# Mutating a nanobody against a phage tail assembly protein

The target is a phage tail assembly protein from Leifsonia, possibly a single domain of it: MAEIDITPAEKREPLIINYGEMRVGPLPGSAPSELLTIIDSIPKPKVMAGKQKESYENLVASATGSFLYDRVIPADQKALLDLDDIRLILPAWMKYVKLGES

The starting nanobody, numbered sequentially like the target: QVQLQESGGGLVQAGGSLRLSCTASGRTSSILLDGWFRQAPGKDREFVAAITRKLGETDNAGSVKGRFTISRDNAKNTVYLQMNSLKPEDTAVYYCAALFADRSRPPYVDIYWGQGTQVTVSS

Predicted complex (target, then binder):
Amino acid sequence: MAEIDITPAEKREPLIINYGEMRVGPLPGSAPSELLTIIDSIPKPKVMAGKQKESYENLVASATGSFLYDRVIPADQKALLDLDDIRLILPAWMKYVKLGES
Amino acid sequence: QVQLQESGGGLVQAGGSLRLSCTASGRTSSILLDGWFRQAPGKDREFVAAITRKLGETDNAGSVKGRFTISRDNAKNTVYLQMNSLKPEDTAVYYCAALFADRSRPPYVDIYWGQGTQVTVSS
């Protein structure tokens, strides 16, 4: 019988974003596996440069923003936030969880 | 768990217009984003346009920006692709896609595809 040890991955603390007078969150400190699976399902262009790269990155950002709004942001906070708010919040969360860095 | 039905493809002259439709059924409340992709002969499937379900954010690939417009009719659960100023290079099979995520039961994450509709742009 063979056994191995695997050390669990460390997770960053949940994030609170101060957005004007509103405290948005807590948001996950690491990219949820569901979100990573969503991103992996999006077809990548063969040439990751120029306008094709920009279009792909915008699509990933839109999918990530839709996930953030619909599945991550607490229900009572959703009613207070619109698309313009999500466009400002999303880059901060993506950077914190290290999405969109190559 | 989601079924997608495209319509509206056909043959059109360069400079012409078409409107594609995609109607979703099934567990549609779990869709995060609807989109259109296309695949020309001998090429990989490429992104065309997308719209997010709750907030209605739209995106277009650079190659179709200013010519194609994605929109949605929530009452009909239908997404549209208005294609204007069509070029022979737009000739492809166009696929409707739905990005699905539902934590409550399997499948938790998937992407659903329609069967595709042919668009042919003659010179």

All structures and binding effects here are predicted by computation, not measured.

## Round 1: R53W and I111V

Binder R53 in CDR2 and I111 in CDR3 only graze target S66 and S41, respectively. What follows from R53W with I111V?

Prediction: The pair falls far behind the starting design, which remains the reference. No reliable pose emerges, and such faint contacts do not explain why.

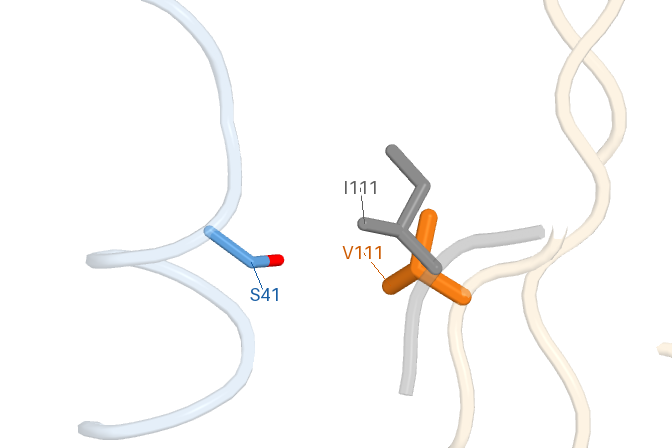
I111V near target S41, overlaid on the earlier pose, with the old side chain gray, the new orange and the target blue. In every panel, a dashed line is a polar contact in that particular model; the description keeps to bonds found in a majority of the models.

## Round 2: A101V

In CDR3, A101 touches target I38 and hydrogen-bonds through its backbone to target R71. How does the larger valine fare?

Prediction: Binding is severely impaired, with no dependable pose. The surrounding loop, as it stands, may not accommodate a branched side chain.

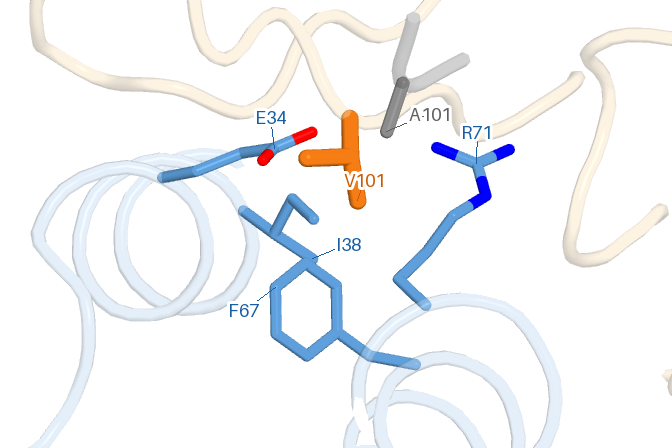
A101V overlaid on the earlier pose, with target E34, I38, F67 and R71.

## Round 3: L55F and I111L

CDR2's L55 rests against target Y69, L83 and I86, while I111 skims target S41. What do L55F and I111L do?

Prediction: The modelled interaction gets weaker. F55 adds target D82 and L111 settles against S41, but binder T52, K54 and R103 each lose a contact, although R103 gains a hydrogen bond. The bulkier ring may displace its neighbors.

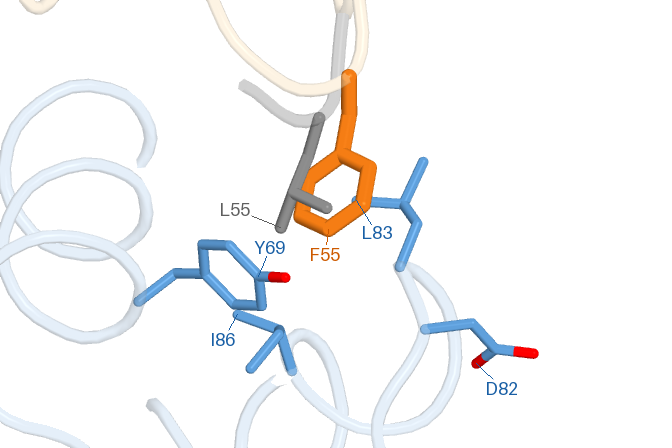
L55F with target Y69, D82, L83 and I86.

## Round 4: L55V and R103T

L55 occupies that largely hydrophobic patch, and CDR3's R103 forms a salt bridge with target E34. What if both shorten, through L55V and R103T?

Prediction: The complex is strongly destabilized, and its pose is uncertain. Valine may fit the patch poorly, but the mutations cannot be separated.

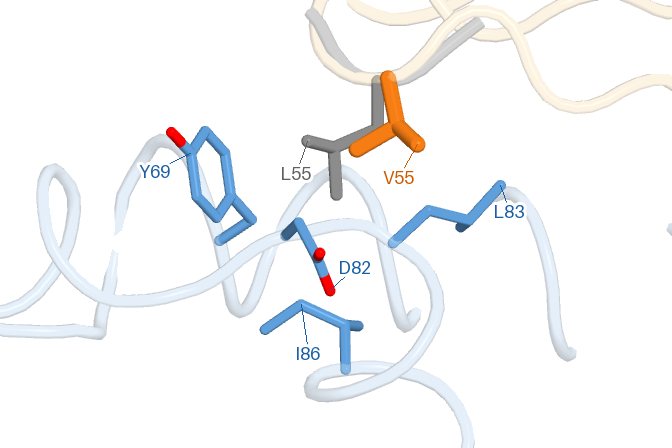
L55V overlaid on the earlier pose, with target Y69, D82, L83 and I86.

## Round 5: V109N and I111E

CDR3's V109 lies against target E34, T37 and I38, with I111 near target S41. How do the polar V109N and I111E compare?

Prediction: They come out far behind, without a credible pose. Losing nonpolar cover for this helix is a plausible cause.

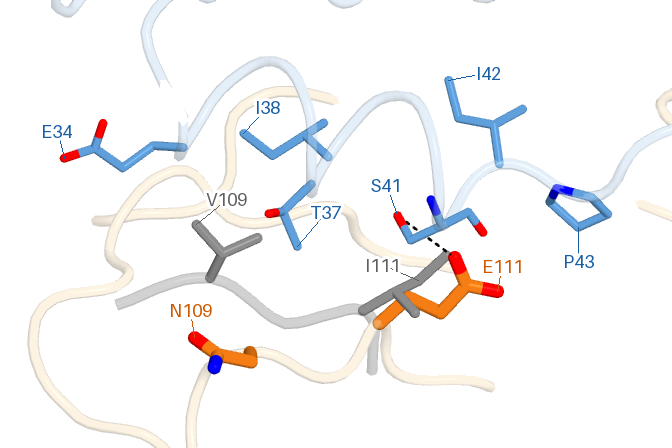
V109N and I111E with target E34, T37, I38 and S41.

## Round 6: S30D, K54S and Y108D

CDR1's S30 makes a backbone hydrogen bond to target R71, CDR2's K54 meets target Y69 and D70, and CDR3's Y108 brushes target E34. What comes of S30D, K54S and Y108D?

Prediction: Binding improves, making this the reference. D30 keeps the backbone bond, S54 hydrogen-bonds to D70, and D108 has no lasting contact. Binder R103 leaves E34 for R71, while binder P107 meets E34. The new hydrogen bond may help, but no mutation can claim sole credit.

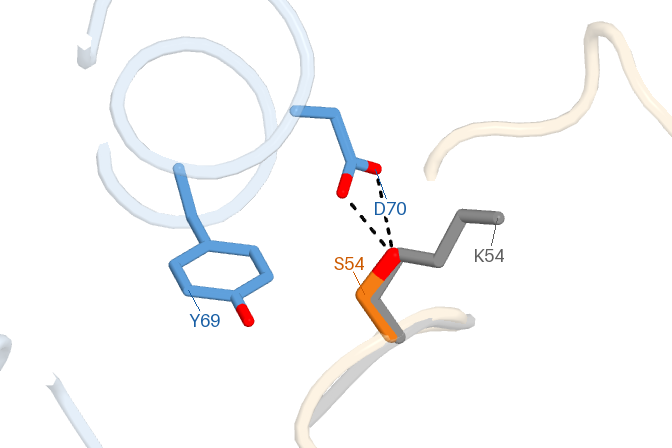
K54S with target Y69 and D70.

## Round 7: L32P and R103K

CDR1's L32 contacts target S66, F67, D70 and R71, with a backbone hydrogen bond to S66; R103 adjoins the like-charged R71. What is the effect of L32P and R103K?

Prediction: The pair is highly damaging and yields no trustworthy pose. Proline lacks a backbone NH and leucine's reach, making it the likelier culprit.

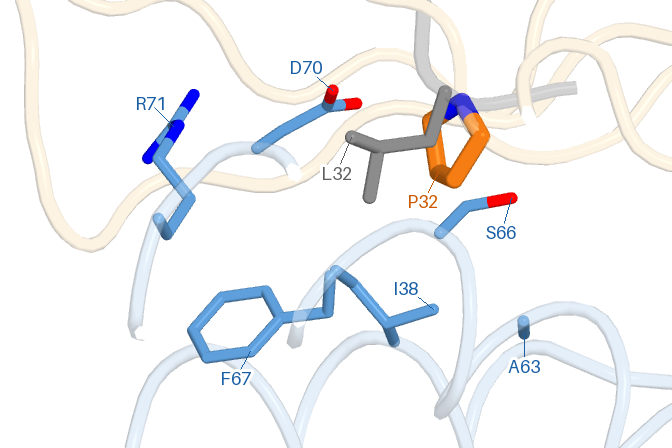
L32P with target S66, F67, D70 and R71.

## Round 8: T52Y and L55T

CDR2's T52 sits against target S62 and S66, and L55 now also reaches target D82. Where do T52Y and L55T lead?

Prediction: The modelled interaction gets much weaker, with no convincing pose. Tyrosine may crowd the helix, or threonine may suit the hydrophobic patch poorly.

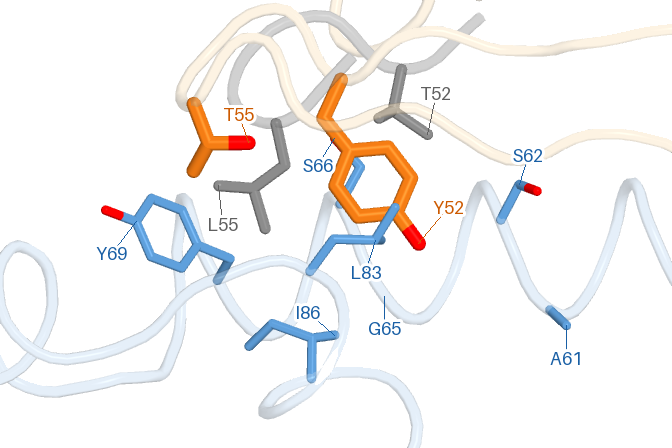
T52Y and L55T with target S62, S66, Y69, L83 and I86.

## Round 9: L32G

L32 spans target S66, F67, D70 and R71. What happens when L32G removes its side chain?

Prediction: The complex is greatly destabilized and cannot be placed reliably. This lone mutation suggests that leucine anchors CDR1, through packing or by steadying the loop.

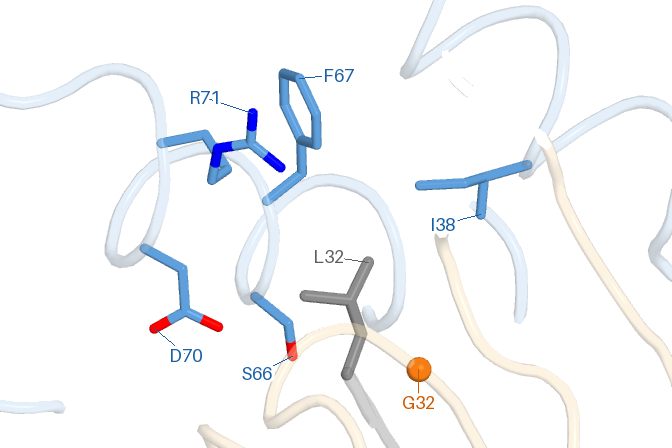
L32G with target S66, F67, D70 and R71.

## Round 10: D30N

Binder D30 bonds to target R71 through its backbone. What does neutralizing it with D30N do?

Prediction: The mutation is tolerated, with essentially no change, and the reference stays. N30 keeps the bond, so the charge seems dispensable here.

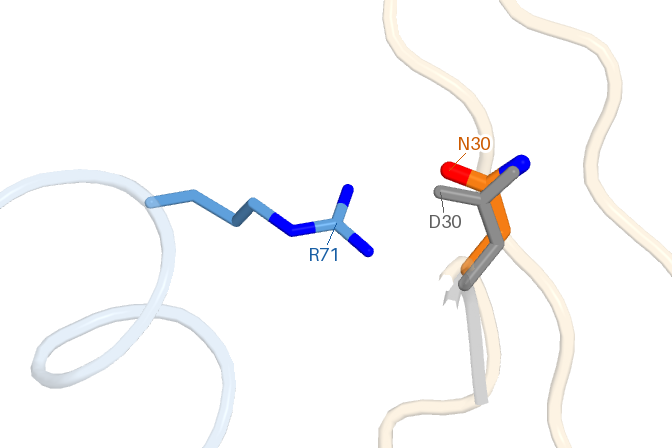
D30N with target R71.

## Round 11: L55I

L55 touches target Y69, D82, L83 and I86. How does its isomer, isoleucine, compare?

Prediction: L55I lands far behind. I55 keeps the same partners, but despite some gains elsewhere, binder L32, F37 and L99 lose target F67, P43 and I38, respectively. Branching nearer the backbone may shift the whole nanobody.

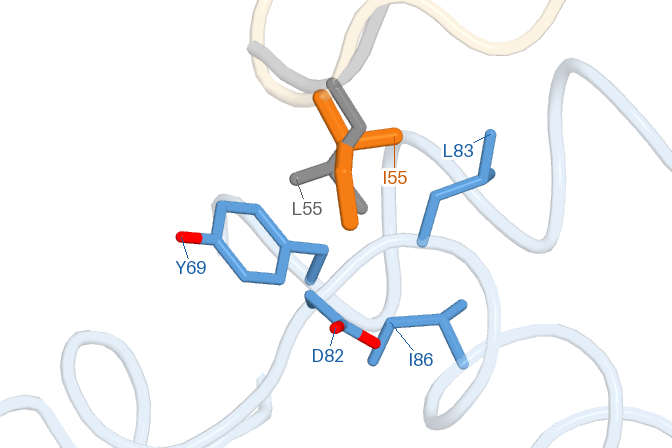
L55I with target Y69, D82, L83 and I86.

## Round 12: D34T

Binder D34 in CDR1 has no persistent target contact. What does D34T bring?

Prediction: It is advantageous and becomes the reference. T34 stays off the target too, but binder D59 gains a hydrogen bond to target S62. The effect is presumably indirect.

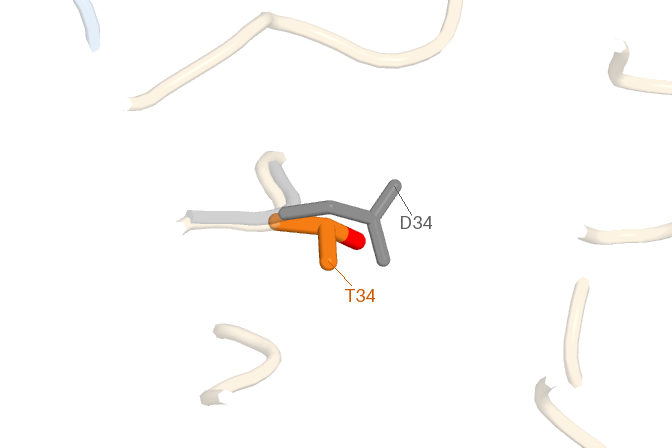
D34T, with no target residue close enough to draw.

## Round 13: A101V and P107G

Within CDR3, A101 contacts target I38 and R71, and P107 leans on target E34. How does A101V fare alongside P107G?

Prediction: The pair stabilizes the complex and is carried forward. V101 touches target E34, I38, F67 and R71, G107 forms a backbone hydrogen bond to E34, and binder D30 gains a salt bridge with R71. Glycine may let the loop accommodate the valine that was damaging in round 2, though the intervening mutations could also matter.

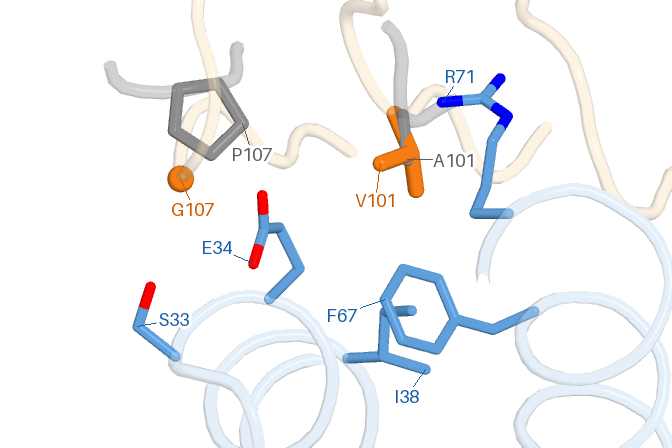
A101V and P107G with target E34, I38, F67 and R71.

## Round 14: L32V, L55I and I111L

L32 meets target S66, F67 and D70, L55 fills its patch, and I111 now rests on target S41. What results from the hydrophobic swaps L32V, L55I and I111L?

Prediction: Binding is heavily impaired, and no firm pose remains. L55I, damaging alone earlier, could account for this.

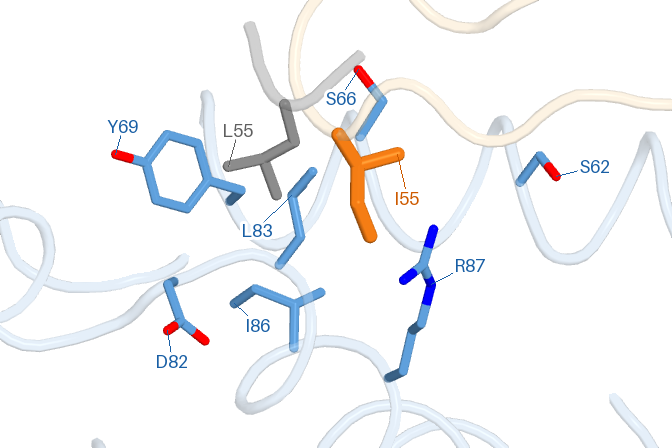
L55I with target Y69, D82, L83 and I86.

## Round 15: R103Q

Binder R103 lies against target R71, positive beside positive. What does the neutral R103Q change?

Prediction: The modelled interaction is about level, so the reference stands. Q103 still touches R71, while binder E57 loses its packing with target R87. The like charges apparently cost little.

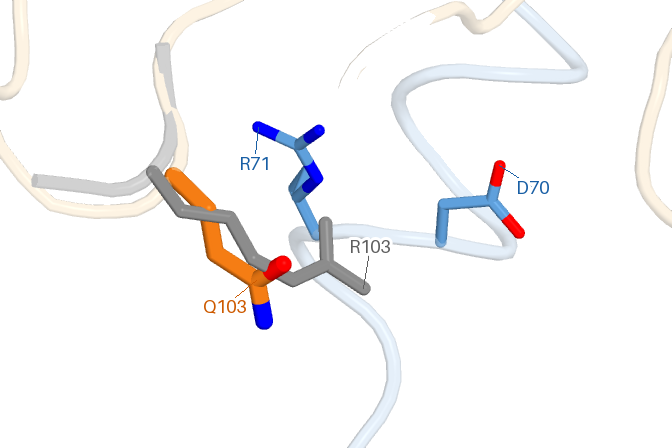
R103Q with target D70 and R71.

## Round 16: S54N

Binder S54 touches target Y69 and hydrogen-bonds to target D70. How does S54N compare?

Prediction: It ties with the reference, which is retained. N54 keeps both contacts, suggesting that either small polar residue serves.

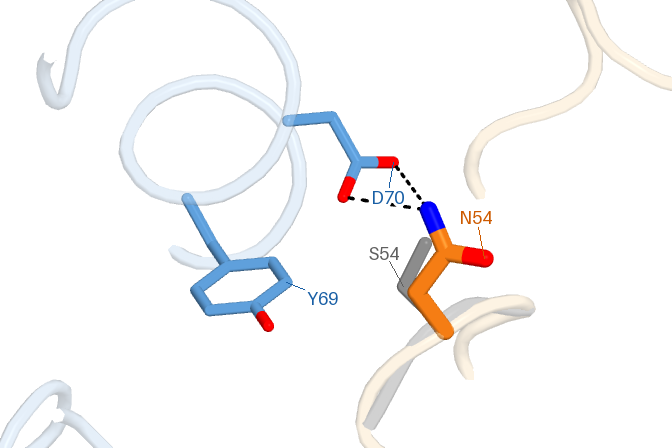
S54N with target Y69 and D70.

## Round 17: S54I, G107N and V109K

S54 bonds to target D70, G107 bonds to target E34, and V109 covers target E34, T37 and I38. What do S54I, G107N and V109K produce?

Prediction: The trio is very damaging, leaving the pose unresolved. A lost hydrogen bond, a stiffer loop or a charge against I38 could each contribute.

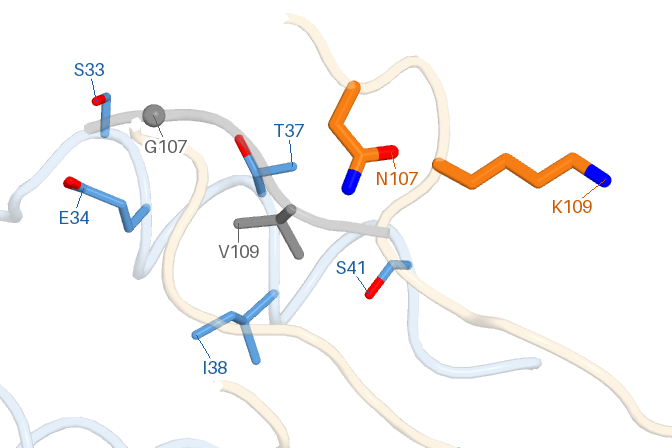
V109K and G107N overlaid on the earlier pose, with target E34, T37 and I38.

## What the target wants

The best design comes from round 13 and carries S30D, D34T, K54S, A101V, P107G and Y108D. It is predicted to bind far better than the start, with a confidently modelled interface.

Its sequence: QVQLQESGGGLVQAGGSLRLSCTASGRTSDILLTGWFRQAPGKDREFVAAITRSLGETDNAGSVKGRFTISRDNAKNTVYLQMNSLKPEDTAVYYCAALFVDRSRPGDVDIYWGQGTQVTVSS

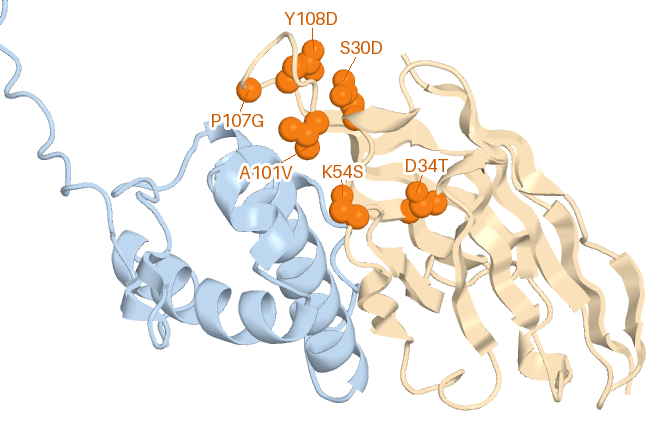
The final complex, with the target pale blue, the binder pale orange and mutated side chains as orange spheres.

The predictions favor leucine at two binder positions: 32, against target S66 and F67, and 55, against target Y69, L83 and I86. Hydrophobic L99, V101 and V109 cover target I38, with V101 favored only in a design that also has G107. Binder L33 and F47 meet target L59, while binder F37 and W113 meet target P43, although these four are untested.

Around these contacts, the predictions favor serine or asparagine at binder 54 for target D70, and threonine over aspartate at binder 34. Binder E57 pairs with target R87 in a salt bridge. Charge appears optional at binder 30 and 103 in the designs tested.

The clearest mutations to avoid are glycine at 32 and isoleucine at 55. Other replacements of those leucines, tyrosine at 52 and polar residues at 109 also fare poorly in the predictions, but only appear in combinations, so their individual costs are uncertain.